The target is a bacterial DNA mimic protein DMP19 C-terminal domain-containing protein.

Target sequence: MEKMTNIIVSDLSFDSKDEYDIIRSNISFINLLLEEGADEELVYEDAFLSYYVDYYDSEYKNGDFSQYVYNSGWNTVINDMVAKGLAKIGATEHLAHFRKMVAVAESLPDEEMSTFLNSQYFGTNNLRDSLNDKGFYDIDEDIMLLNARWLRNHSNLRVLSIDEMFVEAERLLGKHIDRE

Starting binder sequence: MPRNSEGASESDLRALNLIFMLAHRVVGPEERSKFNLSVSDPDFKELKKAVRRLFEGKIDKEEFKEVLQEYIRRKE

Co-folded model of the target and the binder:
């Protein structure tokens, strides 16, 4: 795979009135590359920052910080990308909240964290509940809007047709993609 | 959504996450709270395919919303 050097989104998503569509298009392009065997290290960093900011936002809104911890596997690389992405999009209050919650999780003994990650998430789970914090919903910044606007204003944004996106994916991967 | 012991590929987990993010935006809060999908669900492959078709412009967001709503109804 060649190194990806742009944020790549579809013209459909860029022209859409739905602000989430540009985020979704970037995620879909990255997911396409990874499904086809791309190394994560070759994906353009800023495209991945947007990806993981939306991952954090989604996990939190679905199951609070404990779900982010559980589903991410408590991964320092992912945590670093979320923090960097929140900073780059200007979500400074959300960044402060994220760092607070990371500190809470880091205060746990490694054995308790390991047990949590290898147990059932649903049902009675005191550790899960101690990792949740509804303060997220009091923050006046909108992660999705900041993320979408950051993508739209990015100097390395490339807007392509769907056909052109697949041509670009095949070029980066050095292989044919069957589009049925 | 818990996935650690299911043997799921990273690709499937990324597809699952995108399905959840889309569900958050296209269904109302009541229906969203009922949306509980795992990679082991028989319907996961259908929803993953729908997301790919949405990406390719072969279906629009209203058609995708209908796919999600049908899944929710089947799980009730």
């Amino acid at each position: 795979m060649e190194k990806m050097t742009n944020i790549i989104v579809s013209d459909l998503s860029f022209d859409s009135k739905d602000e989430y569509d540009i985020i979704r298009s970037n995620i879909s392009f990255i997911n396409l590359l990874l499904e086809e065997g791309a190394d994560e290290e070759l994906v353009y960093e800023d495209a991945f920052l947007s990806y993981y900011v939306d991952y954090y936002d989604s996990e939190y809104k679905n199951g609070d910080f404990s779900q982010y911890v559980y589903n991410s596997g408590w991964n320092t690389v992912i945590n670093d990308m979320v923090a960097k992405g929140l900073a780059k999009i200007g979500a400074t209050e959300h960044l402060a909240h994220f760092r607070k919650m990371v500190a809470v999780a880091e205060s746990l003994p490694d054995e308790e964290m390991s047990t949590f990650l290898n147990s059932q998430y649903f049902g009675t789970n005191n550790l899960r509940d101690s990792l949740n914090d509804k303060g997220f919903y009091d923050i006046d910044e909108d992660i999705m809007l900041l993320n979408a606007r950051w993508l739209r204003n990015h100097s390395n944004l490339r807007v392509l047709s769907i056909d052109e996106m697949f041509v670009e994916a095949e070029r980066l991967l050095g292989k044919h993609i069957d589009r049925e | 959504m818990p996935r650690n012991s299911e043997g799921a590929s990273e690709s499937d987990l990324r597809a699952l996450n995108l399905i959840f993010m889309l569900a958050h935006r296209v269904v109302g809060p009541e229906e969203r709270s009922k949306f509980n999908l795992s990679v082991s669900d028989p319907d996961f492959k259908e929803l993953k395919k729908a997301v790919r078709r949405l990406f390719e412009g072969k279906i629009d967001k209203e058609e995708f919303k209908e796919v999600l709503q049908e899944y929710i109804r089947r799980k009730e």

Every structure and binding outcome described here was computed, and none was measured experimentally.

## Variant 1: N17D/M21R

N17D/M21R, in the binder's first helix, came out ahead of the starting sequence in the prediction. M21 had rested against target I27, D54 and S58. Arginine kept that packing, extended it to target Y55, and added a salt bridge to target D54 and a hydrogen bond to the backbone of target Y51. Binder D17 stayed on target Y55, though close to the like charge of target E59. Arginine seemed the likelier contributor, but neither change was tested alone. Both entered the parent sequence.

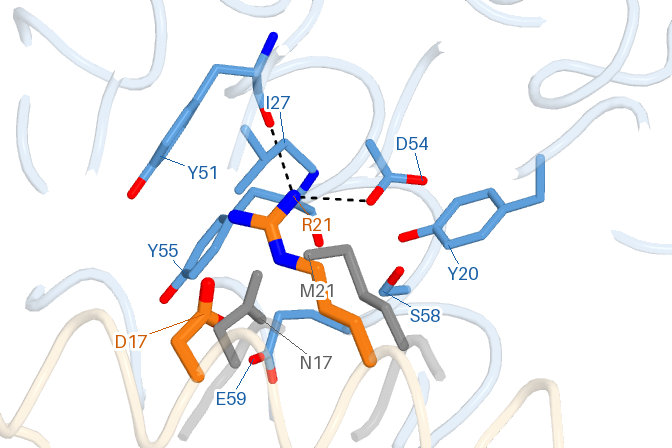
N17D/M21R near target I27, Y51, D54, Y55, S58 and E59, with old side chains gray, new ones orange and target residues blue. Each close-up shows one of several predicted models, with close polar atoms joined by dashes; the discussion ignores those that don't recur across predictions.

## Variant 2: R14Y/D17M/G57L

R14Y/D17M/G57L was predicted to be very damaging and was dropped. In the first helix, R14 had lain against target L34, paired with target E40 and hydrogen-bonded to target Y51 and Y52. Tyrosine still reached the first two, but lost the charge pairing and the bonds to both tyrosines. Binder M17 touched target Y55, loop residue L57 met target L12, and the binder shifted. Losing the arginine's network was a plausible cause.

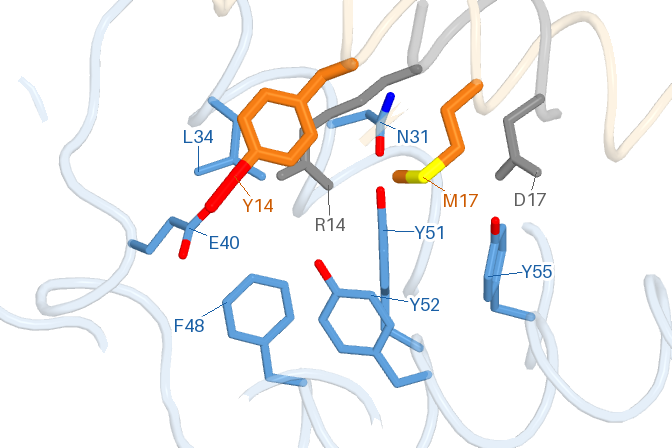
R14Y and D17M with target L34, E40, Y51, Y52 and Y55.

## Variant 3: D17M/E76Q

D17M/E76Q fell behind in the prediction, so the parent sequence stood. Methionine escaped the charge of target E59 and packed against target Y51 and Y55, but binder R21 lost its backbone hydrogen bond, and binder R25 traded target D57 for D18. Since the binder's terminal position 76 made no lasting contact either way, the cost probably came from methionine disturbing its neighbors.

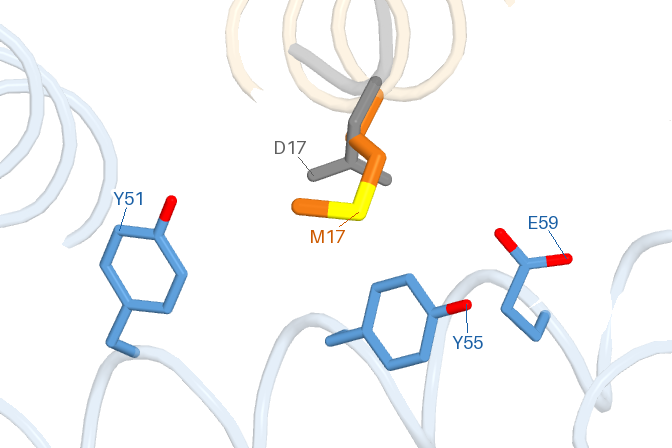
D17M beside target Y51, Y55 and E59.

## Variant 4: R32F

R32F, in the second helix, made the design more likely to bind, by the model, and joined the parent sequence. Arginine had only grazed target N62, whereas phenylalanine settled against it, perhaps because a flat ring covers an amide better than a flexible charged chain does. Elsewhere, binder E56 gained contact with target I162, while binder R25 let go of target D57 and M144.

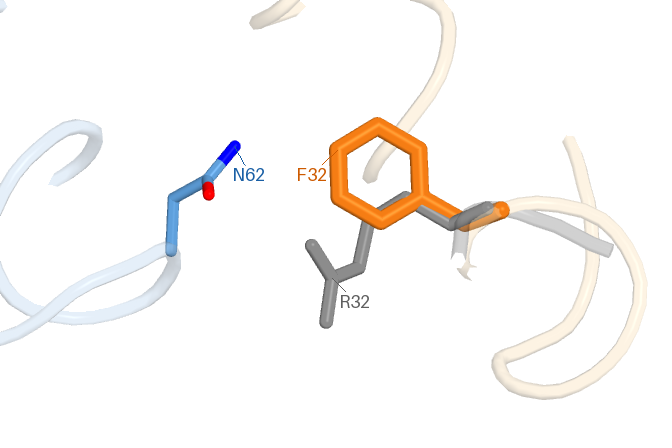
R32F beside target N62.

## Variant 5: L18F

L18F was predicted to be tolerated, without benefit, and was not kept. Leucine in the first helix had touched target I27, and the larger ring also reached target R24 and S28. There was apparently room here, but little reward for filling it.

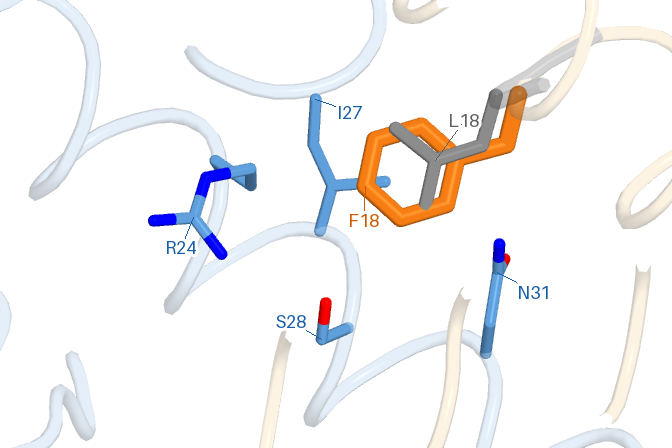
L18F among target R24, I27, S28 and N31.

## Variant 6: R3P/R14N/L22I

The prediction put R3P/R14N/L22I far behind the parent sequence, which was retained. Binder R3, in the opening loop, had held target N71, R14 had its network around target E40, and L22 in the first helix had leaned on target R24. None of the replacements kept a stable contact, so the blame could not be divided among them.

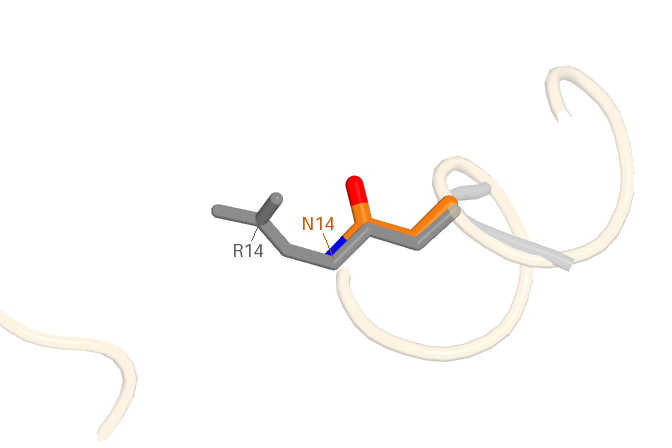
R14N, with the old binder overlaid on the new pose and no target residue near enough to draw.

## Variant 7: L22Y/R52I

With L22Y/R52I, the model found binding much less likely, and the pair was discarded. Binder L22's packing on target R24 disappeared, as did the salt bridge from R52, in the third helix, to target E35. The binder docked differently, with neither new side chain engaged, and either change could have prompted the move.

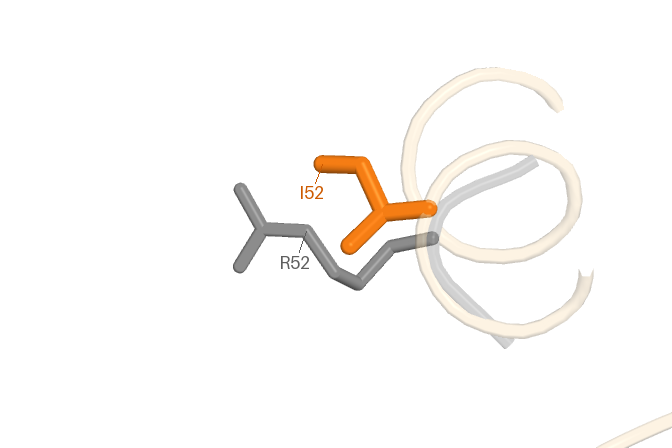
R52I, with the old binder superimposed on the new pose and no target residue in drawing range.

## Variant 8: L22V/R52E/F55V

L22V/R52E/F55V was predicted to be severely damaging and went no further. Binder F55, in the third helix, had nestled against target S28, M165 and F166, a patch that valine may be too small to cover. Glutamate at binder position 52 would also have faced the like charge of target E35. The binder adopted another orientation, in which all three positions lost their partners.

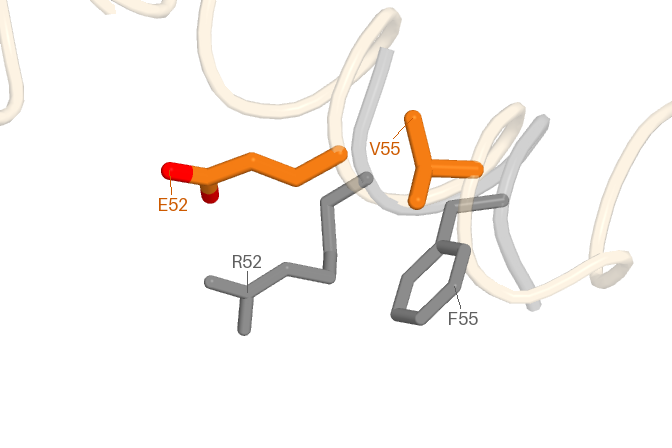
F55V and R52E, with the old binder overlaid on the new pose and no target residue close enough to show.

## Variant 9: D17W/L22E

D17W/L22E came out far behind in the prediction and was set aside. Locally it looked attractive: tryptophan lay against target I27, Y51 and Y55 and hydrogen-bonded to target S58, while glutamate paired with target R24. Binder R14, however, lost its bonds to target E40, Y51 and Y52. The bulky ring, one helical turn away, may have displaced interactions worth more than those it added.

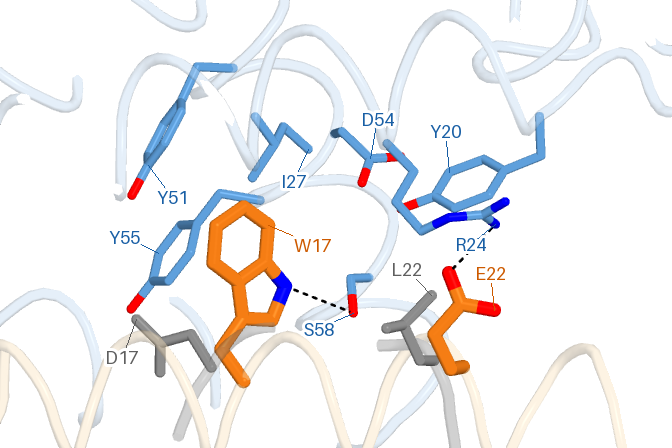
D17W/L22E with target R24, I27, Y51, Y55 and S58.

## Variant 10: K58D

K58D left the prediction about level and was not adopted. This binder loop lysine had only brushed target R179, and aspartate made no persistent contact, consistent with a peripheral position where charge mattered little.

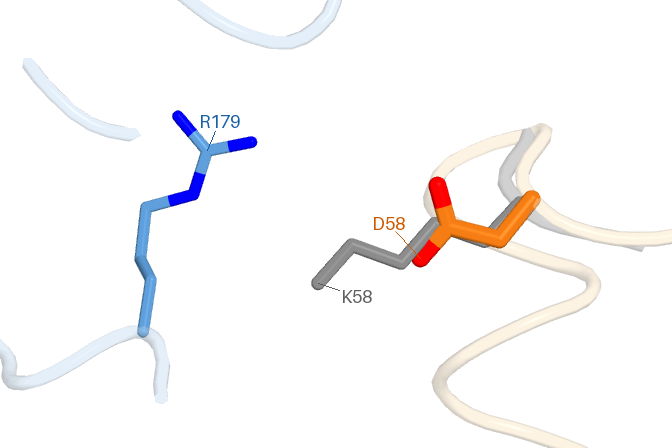
K58D near target R179.

## Variant 11: R52N

R52N alone made binding far less likely, by the model, so arginine stayed. Asparagine is short and neutral and cannot reproduce the salt bridge to target E35. That was a reasonable explanation, but the binder could not be placed reliably enough to inspect new contacts.

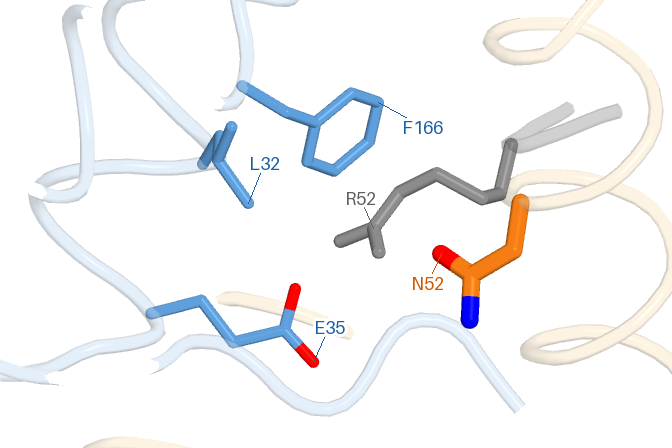
R52N with target L32, E35 and F166.

## Variant 12: K48R

The model tolerated K48R, with no real gain, and the parent sequence kept lysine. Either side chain reached from the third helix to form a salt bridge with target E35, so the chemistry was conserved. Binder S11 lost its contact with that glutamate, while binder R3 paired with target E59.

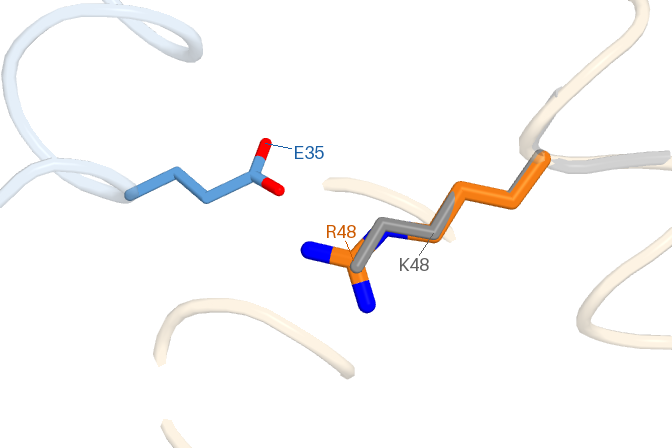
K48R beside target E35.

## Variant 13: R14L/D17I/F55Y

R14L/D17I/F55Y was predicted to be highly damaging and was rejected. Leucine could not supply binder R14's polar bonds, isoleucine replaced the aspartate near target E59, and tyrosine added a hydroxyl to the ring that had met target M165 and F166. No dependable arrangement emerged, so contacts could not identify the cause.

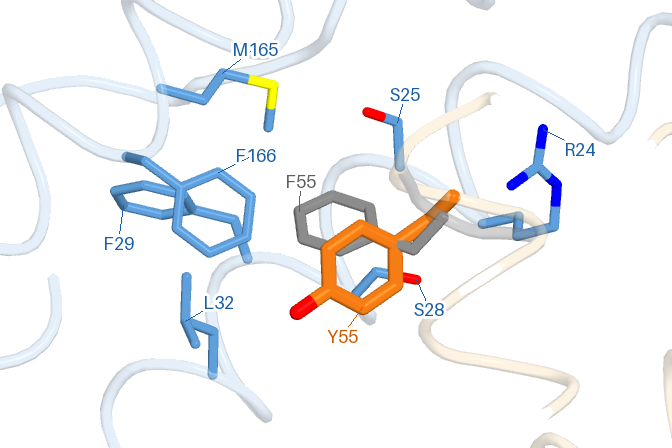
F55Y with target S28, F29, L32, M165 and F166.

## Variant 14: M1Q/D17M

M1Q/D17M trailed the parent sequence in the prediction and was not carried forward. The binder's first residue lost its backbone hydrogen bond to target N71. Binder M17 lay against target Y55 and E59, but binder R21 stopped packing on target D54. As in variant 3, methionine coincided with a disturbed R21, although the terminal change may also have cost something.

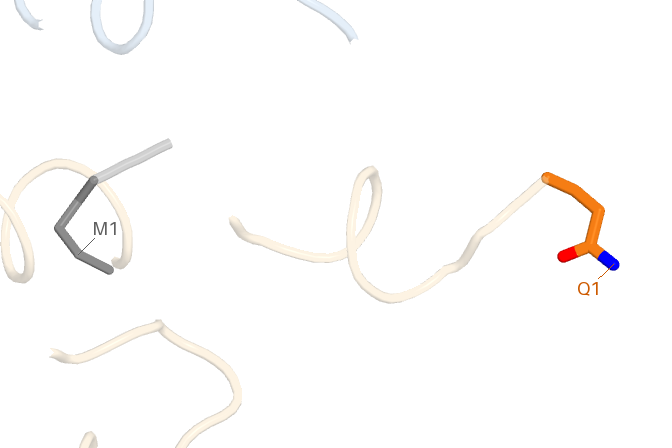
M1Q, with the old binder superimposed on the new pose and no target residue near enough to include.

## Variant 15: F20M

F20M, in the first helix, landed far behind in the prediction and was dropped. Phenylalanine had only skimmed target N62, whereas methionine met target K134 and Y137 in a different binding arrangement. So slight an original contact did not explain so large a loss, though the ring may have helped hold the binder's shape.

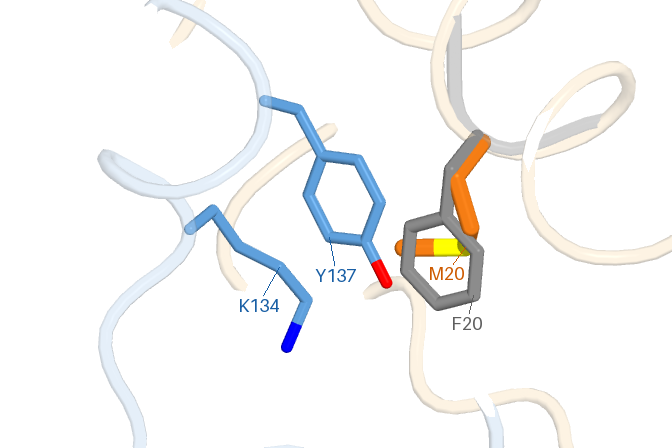
F20M near target K134 and Y137, with the old binder overlaid on the new pose.

## Variant 16: F20Y/H24L/L54Y

F20Y/H24L/L54Y was predicted to be advantageous, and all three changes were kept. Binder Y20 preserved the ring and its glancing contact with target N62. Binder L24 packed against target S58 and K61, where histidine had met target K61 and N62. In the third helix, Y54 retained leucine's packing on target R24 and added a hydrogen bond to it. Salt bridges also rearranged: binder R3 and R25 gained target E59 and D54, respectively, while binder K48 and K61 lost target E35 and D21. No single change could be credited.

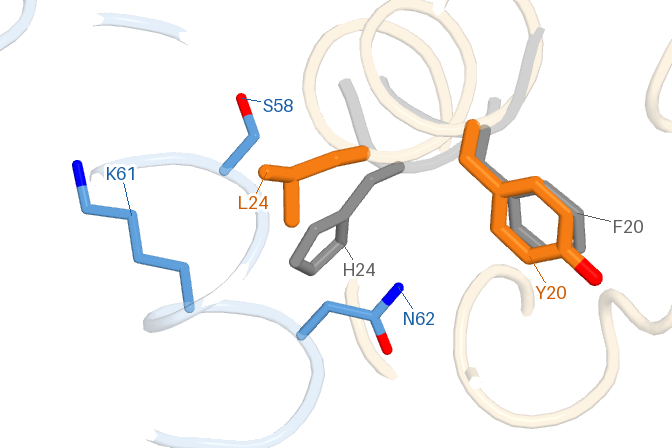
H24L and F20Y with target S58, K61 and N62.

## What the target favored

Variant 16 was the best design, far ahead of the start in the prediction, and carried N17D/F20Y/M21R/H24L/R32F/L54Y.

Final binder sequence: MPRNSEGASESDLRALDLIYRLALRVVGPEEFSKFNLSVSDPDFKELKKAVRRYFEGKIDKEEFKEVLQEYIRRKE

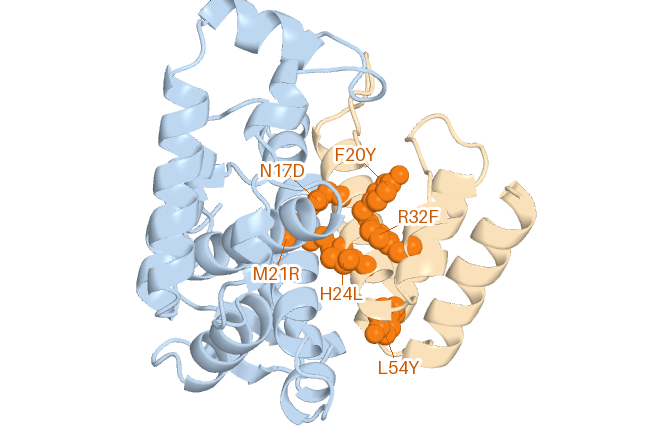
The final complex, with the target pale blue, the binder pale orange and side chains that differ from the start as orange spheres.

The predictions favored binder arginines facing the target's acidic residues: R14 at target E40, Y51 and Y52, R21 at target D54, R25 at target D54 and D57, and R52 at target E35. Around these they favored aromatic or nonpolar packing, with binder F32 on target N62, F55 on target M165 and F166, L24 on target S58 and K61, and L22 and Y54 on target R24. The best design also kept a ring at binder position 20 and its opening loop against target N71.

The clearest things to avoid were asparagine at binder position 52 and methionine at 20. Replacing binder R14, L22 or F55, or making D17 hydrophobic, also fared poorly, though always alongside other changes. Extra contacts alone did not ensure better predicted binding, particularly when the arginines lost their polar bonds in exchange.